The target is an AsnC family transcriptional regulator from Bacteroidota. Its site combines the edge of a β-strand with a neighbouring helical surface, and the binder is a nanobody of 120 residues. All structures and effects on binding described here are computed, not measured.

Target sequence: MKLDQTDIKLLELLQEDATLNNKELSLHLHLSVAATHERVKKLKTNGYIIKTVALLDRYKIGLGLISFSQVFLKAHTFDVLQEFEKEVILLPEVMECYQIAGSYDFMLRIVTKDMDSYNIFLRHKLSLLPHVNTVHTYFALSEVKSVTAYPLE

Starting nanobody: ELQLVESGGGLVQAGGSLTVSCAASGRPVSEFDLGWSRQAPGKERELVAGISRGGSLYYADTVKGRFTISRDNAKNTLYLQMNSLKPEDTAMYYCAAEDRLTPFIVKMYWGQGTQVTVSG

Predicted starting complex, target first:
């Protein structure tokens, strides 16, 4: 299925403000409300729109520290990687985990309250994950850009 | 390089006591933050006791007052004395060492584990 230019514009609007209702969207698209509704339904049904969520200000909820951990495992066999993956996805402090093609096995984006909380997380959770050999962590000094809207053609 | 070997696990009756040991070789245990972790089948691994290089102690709430961690630098050995054992304490017990050169770089050393089974 191929997106047309109206679908692209609809997705651009919704990526910026998903609270826009069908009437508001129809005005931007120069379509009827009914036609707009059917396009949004099609985009959801076909899986282009996965879910809608609120974005929070992490400072106001007390999550002041972003860290990026490079995890190196003891071995790189399929079973070893799978065992680590099964456990890491259960950690709420781990916002993202990527298997890396390179000198380390996984990159984790971690959010915690502060450095003391990170050290507790490291000692009680991260270091206990199966097969962990070395953890090298970089702490973000500032969040220069963090966006969720994909560029669309 | 640091090697860790646990021993002293076995079958014990509820209410009983058991000491597990972790013999280290290659480097002195005094260089590391040390700990005992446990993992029961189907459960996540849990840190139950720790001792820092400076001697600060940690115990999980589930074992506090019943378990005692200690180290003997002369014998290069870490111990866990487990008293008043419960069936819930049944797990594989692992010795671990953290080599914290900086806040940014941590290298982990693990033993292979020793099984503790509490019946009754």

Numbering runs sequentially along each chain and follows no antibody scheme. In the starting model, Phe104, Val106 and Met108 of the nanobody's CDR3 loop form backbone hydrogen bonds with target Thr137, Val135 and Asn133, respectively. On the helical surface, target Arg123 forms salt bridges with nanobody Asp33 and Glu98, rests against Leu47, and lies near the similarly charged Arg100. Each trial mutates the best nanobody so far, called the reference, and is judged against it.

Should Y58E be made, recognition of the target is predicted to improve. Tyr58 in CDR2 rests against target His124, whereas glutamate hydrogen-bonds to that histidine and forms a salt bridge with target Arg123. An acid appears to suit this basic patch, even though the nanobody loses its Asp33 salt bridge and the packing of Val106 against target Leu122. This variant becomes the reference.

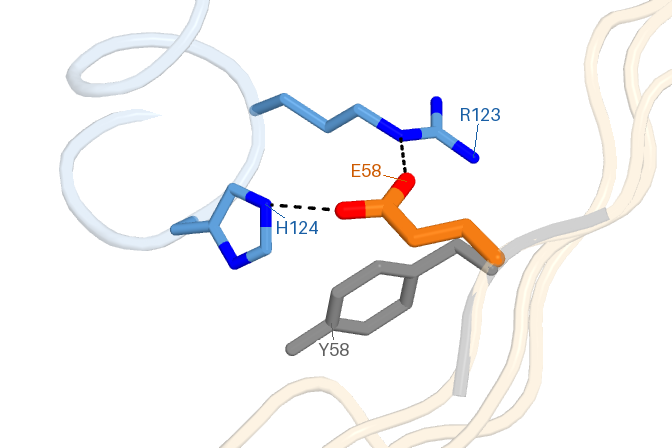
Y58E beside target Arg123 and His124, with the old side chain in gray, the new one in orange and target residues in blue. The close-ups each come from a single predicted structure, whose polar contacts are dashed; only those that persist from model to model count as bonds in the text.

M108D is expected to weaken binding greatly. In the reference, Met108 lies against target Ser127 while its backbone pairs with Asn133. With aspartate, no reliable binding geometry emerges. A short, charged side chain probably gives up that packing and is costly to strip of water beside the paired strands.

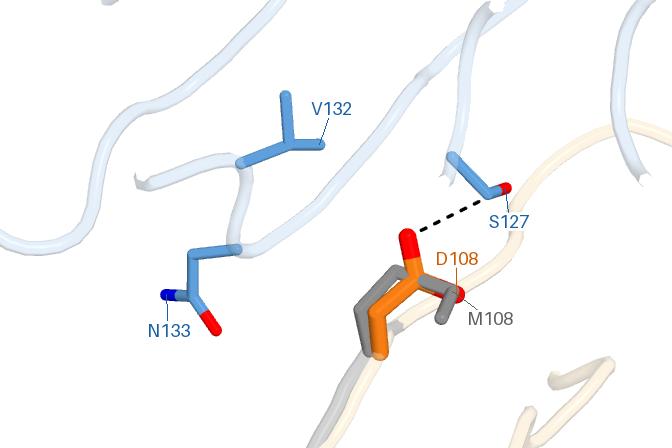
M108D with target Ser127, Val132 and Asn133.

Modelled with the target, the F104Y+V106S variant is seemingly a much weaker binder. Both CDR3 positions pair with the target strand, and Phe104 also meets target Phe139. The variant cannot be placed with confidence. Each mutation adds a hydroxyl to a nonpolar position, and serine favors a strand less than valine does, so either could be responsible.

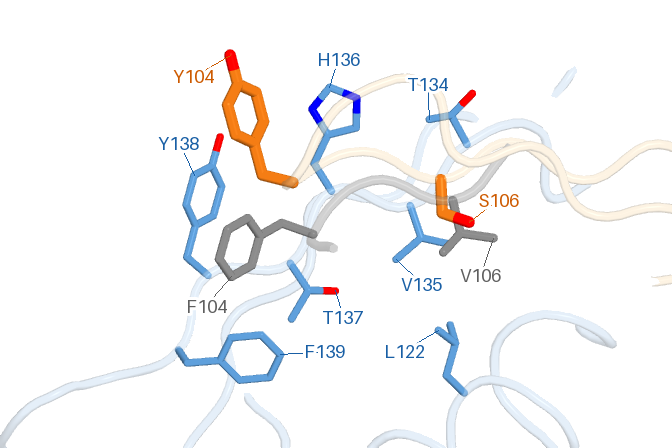
F104Y+V106S, laid onto the reference pose, with target Leu122 and Thr134 through Phe139.

With R100A+F104I, predicted recognition deteriorates sharply. Arg100 in CDR3 only grazes target Asn119 and Leu122, while Phe104 lies against target Phe139. Losing the aromatic ring is a plausible cause, but the variant has no dependable pose and the two mutations cannot be separated.

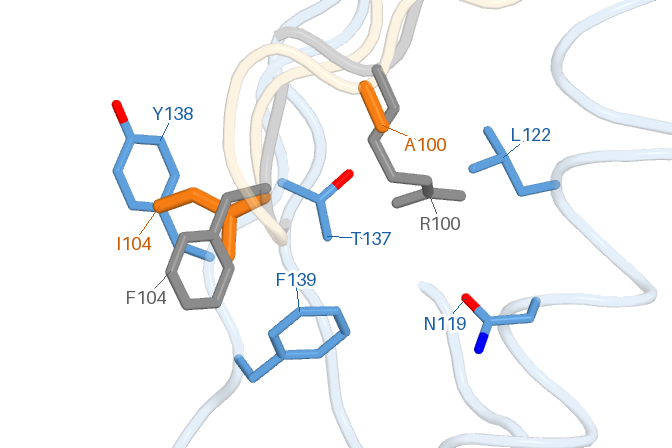
R100A+F104I with target Asn119, Leu122, Thr137, Tyr138 and Phe139.

R100N+K107H is expected to weaken binding severely. Like Arg100, its CDR3 neighbour Lys107 makes only marginal contact, brushing target Asn133 and Thr134. Yet replacing both leaves no credible model of the complex. Such light contacts do not explain so large a loss.

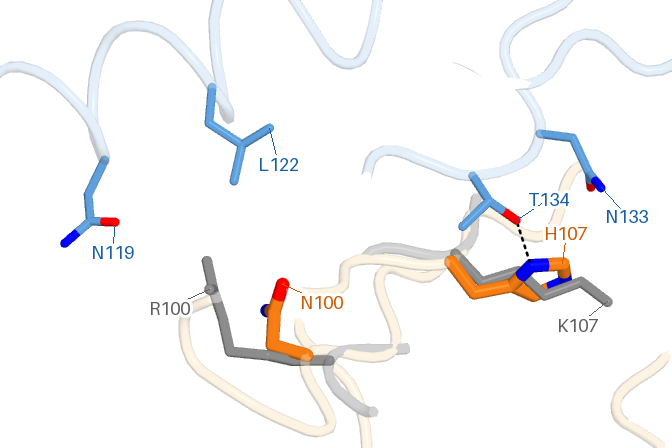
R100N+K107H with target Asn119, Leu122, Asn133 and Thr134.

The modelled R100M+K107M variant appears to bind far more weakly. Methionine keeps much of the length and flexibility of these CDR3 side chains while removing their charges, and again no reliable pose results. Length alone seems insufficient, and a positive charge may help to shape or orient the loop.

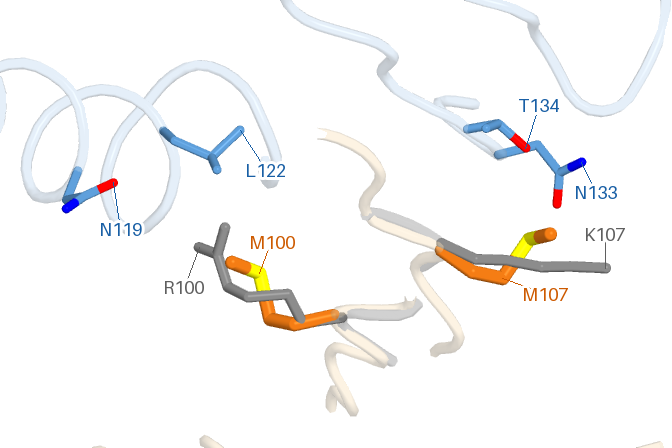
R100M+K107M with target Asn119, Leu122, Asn133 and Thr134.

Should E58S+E98R be made, recognition is predicted to deteriorate greatly. Glu58 in CDR2 and Glu98 in CDR3 both form salt bridges with target Arg123, and Glu58 also bonds to His124. The variant removes both acids and adds a positive charge that could repel the arginine. Its placement is uncertain, so this electrostatic explanation remains an inference.

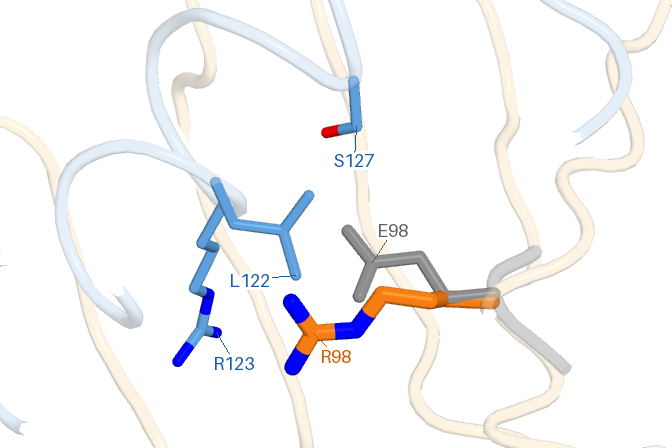
E98R with target Leu122, Arg123 and Ser127.

E58S alone is expected to weaken binding. The short, neutral serine keeps no steady contact, giving up the links to target Arg123 and His124. Nanobody Asp33 regains its salt bridge with Arg123, but nanobody Arg100 also moves close to that positive charge. The loss is smaller than with E58S+E98R, which suggests that Arg98 does additional harm.

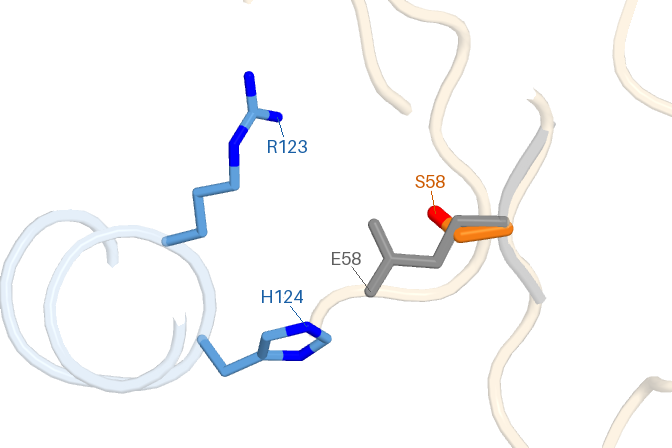
E58S with target Arg123 and His124.

The I51L variant, modelled in complex, is seemingly little different as a binder. Isoleucine and leucine at this CDR2 position both merely skim target Arg123, so exchanging one isomer for the other alters little at the interface. The reference keeps Ile51.

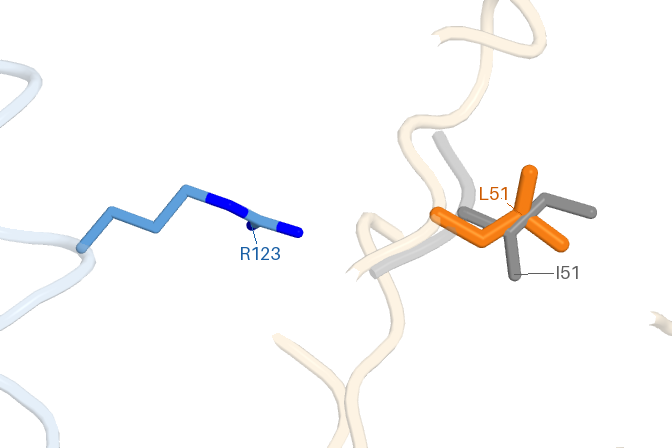
I51L with target Arg123.

If R100I+F104Y is introduced, predicted recognition falls steeply. Isoleucine replaces a peripheral CDR3 charge, tyrosine adds a hydroxyl to the ring that meets target Phe139, and no trustworthy pose remains. Every pair that alters Phe104 has fared badly so far. This hints at a need for phenylalanine, although the accompanying mutations may contribute.

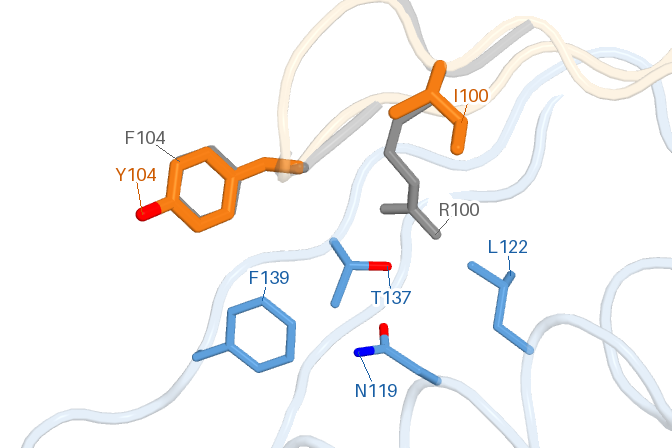
R100I+F104Y with target Asn119, Leu122, Thr137 and Phe139.

E98W+M108F is expected to improve binding. Position 98 exchanges its salt bridge with target Arg123 for packing and a hydrogen bond with Ser127. Phe108 retains methionine's contact with target Ser127 and the backbone bond to Asn133, and also reaches Leu122, Val132 and Val135. Broader packing by CDR3 plausibly outweighs the lost charge pair, though neither mutation can be credited alone. Both join Y58E in the new reference.

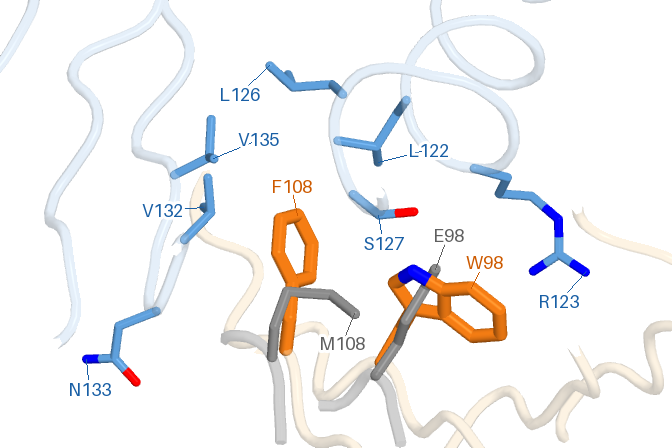
E98W+M108F with target Leu122, Arg123, Ser127, Val132, Asn133 and Val135.

In the model, the E58D variant seems to bind about as well as the reference. The shorter acid keeps the hydrogen bond to target His124, but loses the packing against it and the salt bridge with Arg123. In this setting, the hydrogen bond or a nearby negative charge appears to be enough. Glu58 is retained.

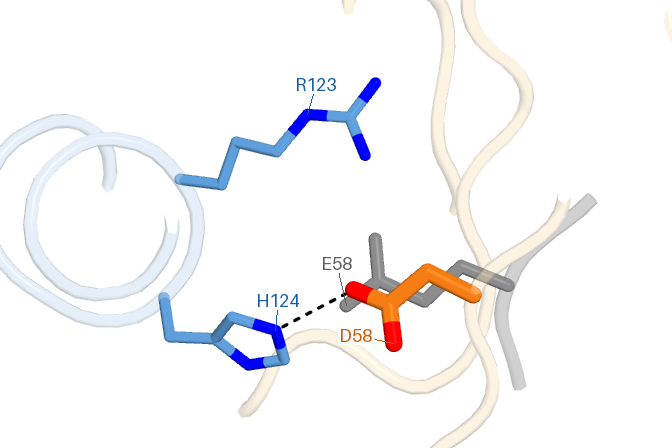
E58D with target Arg123 and His124.

Should I105S+F108N be made, recognition is predicted to deteriorate severely. In CDR3, Ser105 still lies against target His136, as isoleucine does, and adds a hydrogen bond to it. Asn108 keeps the contacts with target Val132 and Asn133 and bonds to the backbone of Ser127, but loses the ring's packing against Leu122, Ser127 and Val135. The new hydrogen bonds apparently cannot compensate for the lost nonpolar surface.

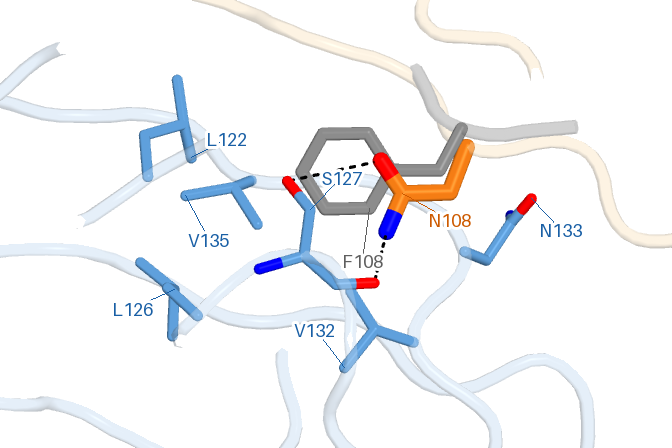
F108N with target Leu122, Ser127, Val132, Asn133 and Val135.

R100N+F108M is expected to improve binding. Asn100 makes no steady contact where arginine made only glancing ones. The restored Met108 touches target Ser127 and Val132 and keeps the backbone bond to Asn133, covering less than phenylalanine. Elsewhere, nanobody Asp33 settles against target Arg123, while Glu58 loses its salt bridge. These contacts do not readily explain the gain. Removing a positive charge near Arg123 may help, although the earlier pairs that removed it fared badly, perhaps through their other mutations. This variant becomes the reference.

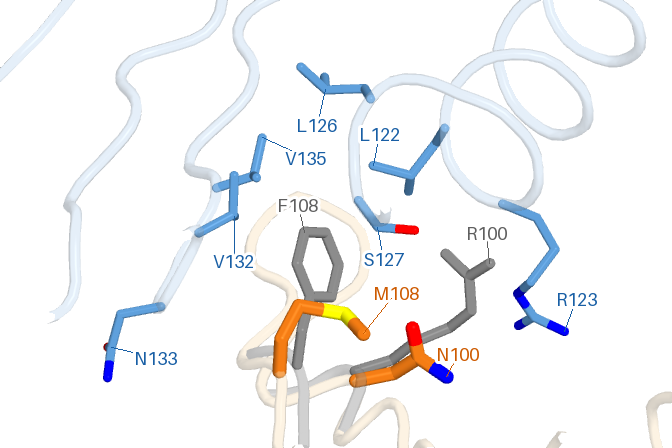
R100N+F108M with target Leu122, Arg123, Ser127, Val132, Asn133 and Val135.

Modelled with the target, the W98Y+K107L variant is seemingly a far weaker binder. In the reference, Trp98 lies against target Arg123 and hydrogen-bonds to Ser127, while Lys107 only brushes the target strand. The variant has no convincing pose. The smaller ring may fail to span the same contacts, or the loop may depend on its lysine.

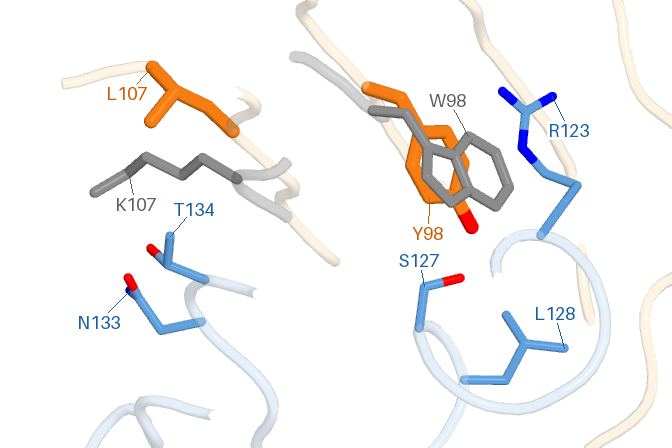
W98Y+K107L, laid onto the reference pose, with target Arg123, Ser127, Leu128, Asn133 and Thr134.

With I105Q+V106R, predicted recognition deteriorates greatly. Gln105 preserves contact with target His136 and adds Thr134, while Arg106 keeps valine's packing against target Leu122 and its backbone bond to Val135. Nanobody Asp33 no longer rests against Arg123, but this hardly accounts for the size of the loss. Flexible polar side chains may support the CDR3 strand less well than β-branched, nonpolar ones.

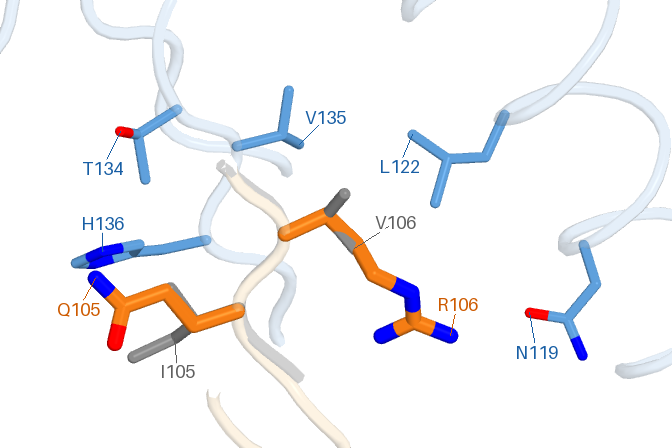
I105Q+V106R with target Asn119, Leu122, Thr134, Val135 and His136.

W98E+K107T is expected to weaken binding greatly. The pair removes the indole that meets target Arg123 and Ser127, along with the lysine beside Asn133 and Thr134, and the complex cannot be modelled reliably. Because earlier references accommodate Glu98, suspicion falls on the loss of Lys107, although its effect is not isolated.

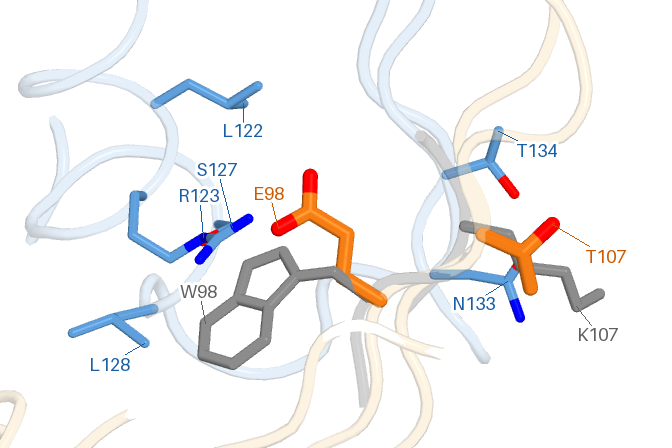
W98E+K107T, laid onto the reference pose, with target Arg123, Ser127, Asn133 and Thr134.

The best design overall carries Y58E+E98W+R100N. It is predicted to bind far better than the starting nanobody, and its interface is modelled with confidence.

Final nanobody: ELQLVESGGGLVQAGGSLTVSCAASGRPVSEFDLGWSRQAPGKERELVAGISRGGSLEYADTVKGRFTISRDNAKNTLYLQMNSLKPEDTAMYYCAAWDNLTPFIVKMYWGQGTQVTVSG

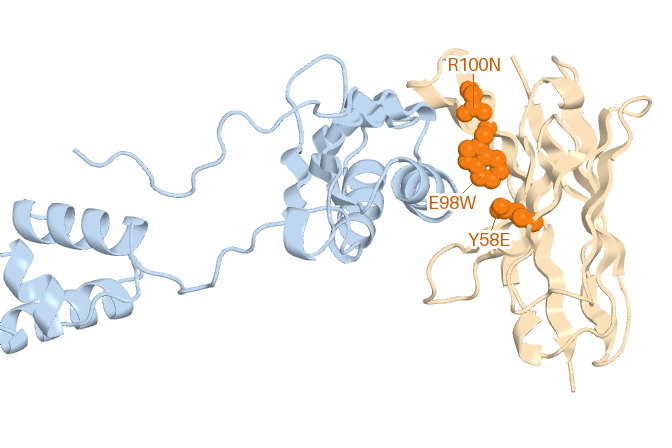
The whole final complex, with the target in pale blue, the nanobody in pale orange and the side chains that differ from the start as orange spheres.

The predictions favor a binder whose CDR3 pairs with the target strand at Asn133, Val135 and Thr137 and presents nonpolar side chains along it. Nanobody Phe104 meets target Phe139, Ile105 meets His136, and Val106 meets Leu122. Methionine or phenylalanine at position 108 covers target Ser127 and Val132, with framework Trp110 against Leu128. On the helical surface, the models favor an acid at nanobody position 58 that bonds to target His124, with nanobody Asp33, Leu47 and Trp98 gathered around target Arg123. Trp98 and the neutral Asn100 both belong to the best combination, though neither is tested alone.

The predictions argue against polar or charged replacements at nanobody positions 105, 106 and 108, serine at 58, and arginine at 98. They also favor leaving Phe104 and Lys107 in place. Every variant that replaces either fares much worse, albeit always with a second mutation, and this holds even though the lysine scarcely reaches the target.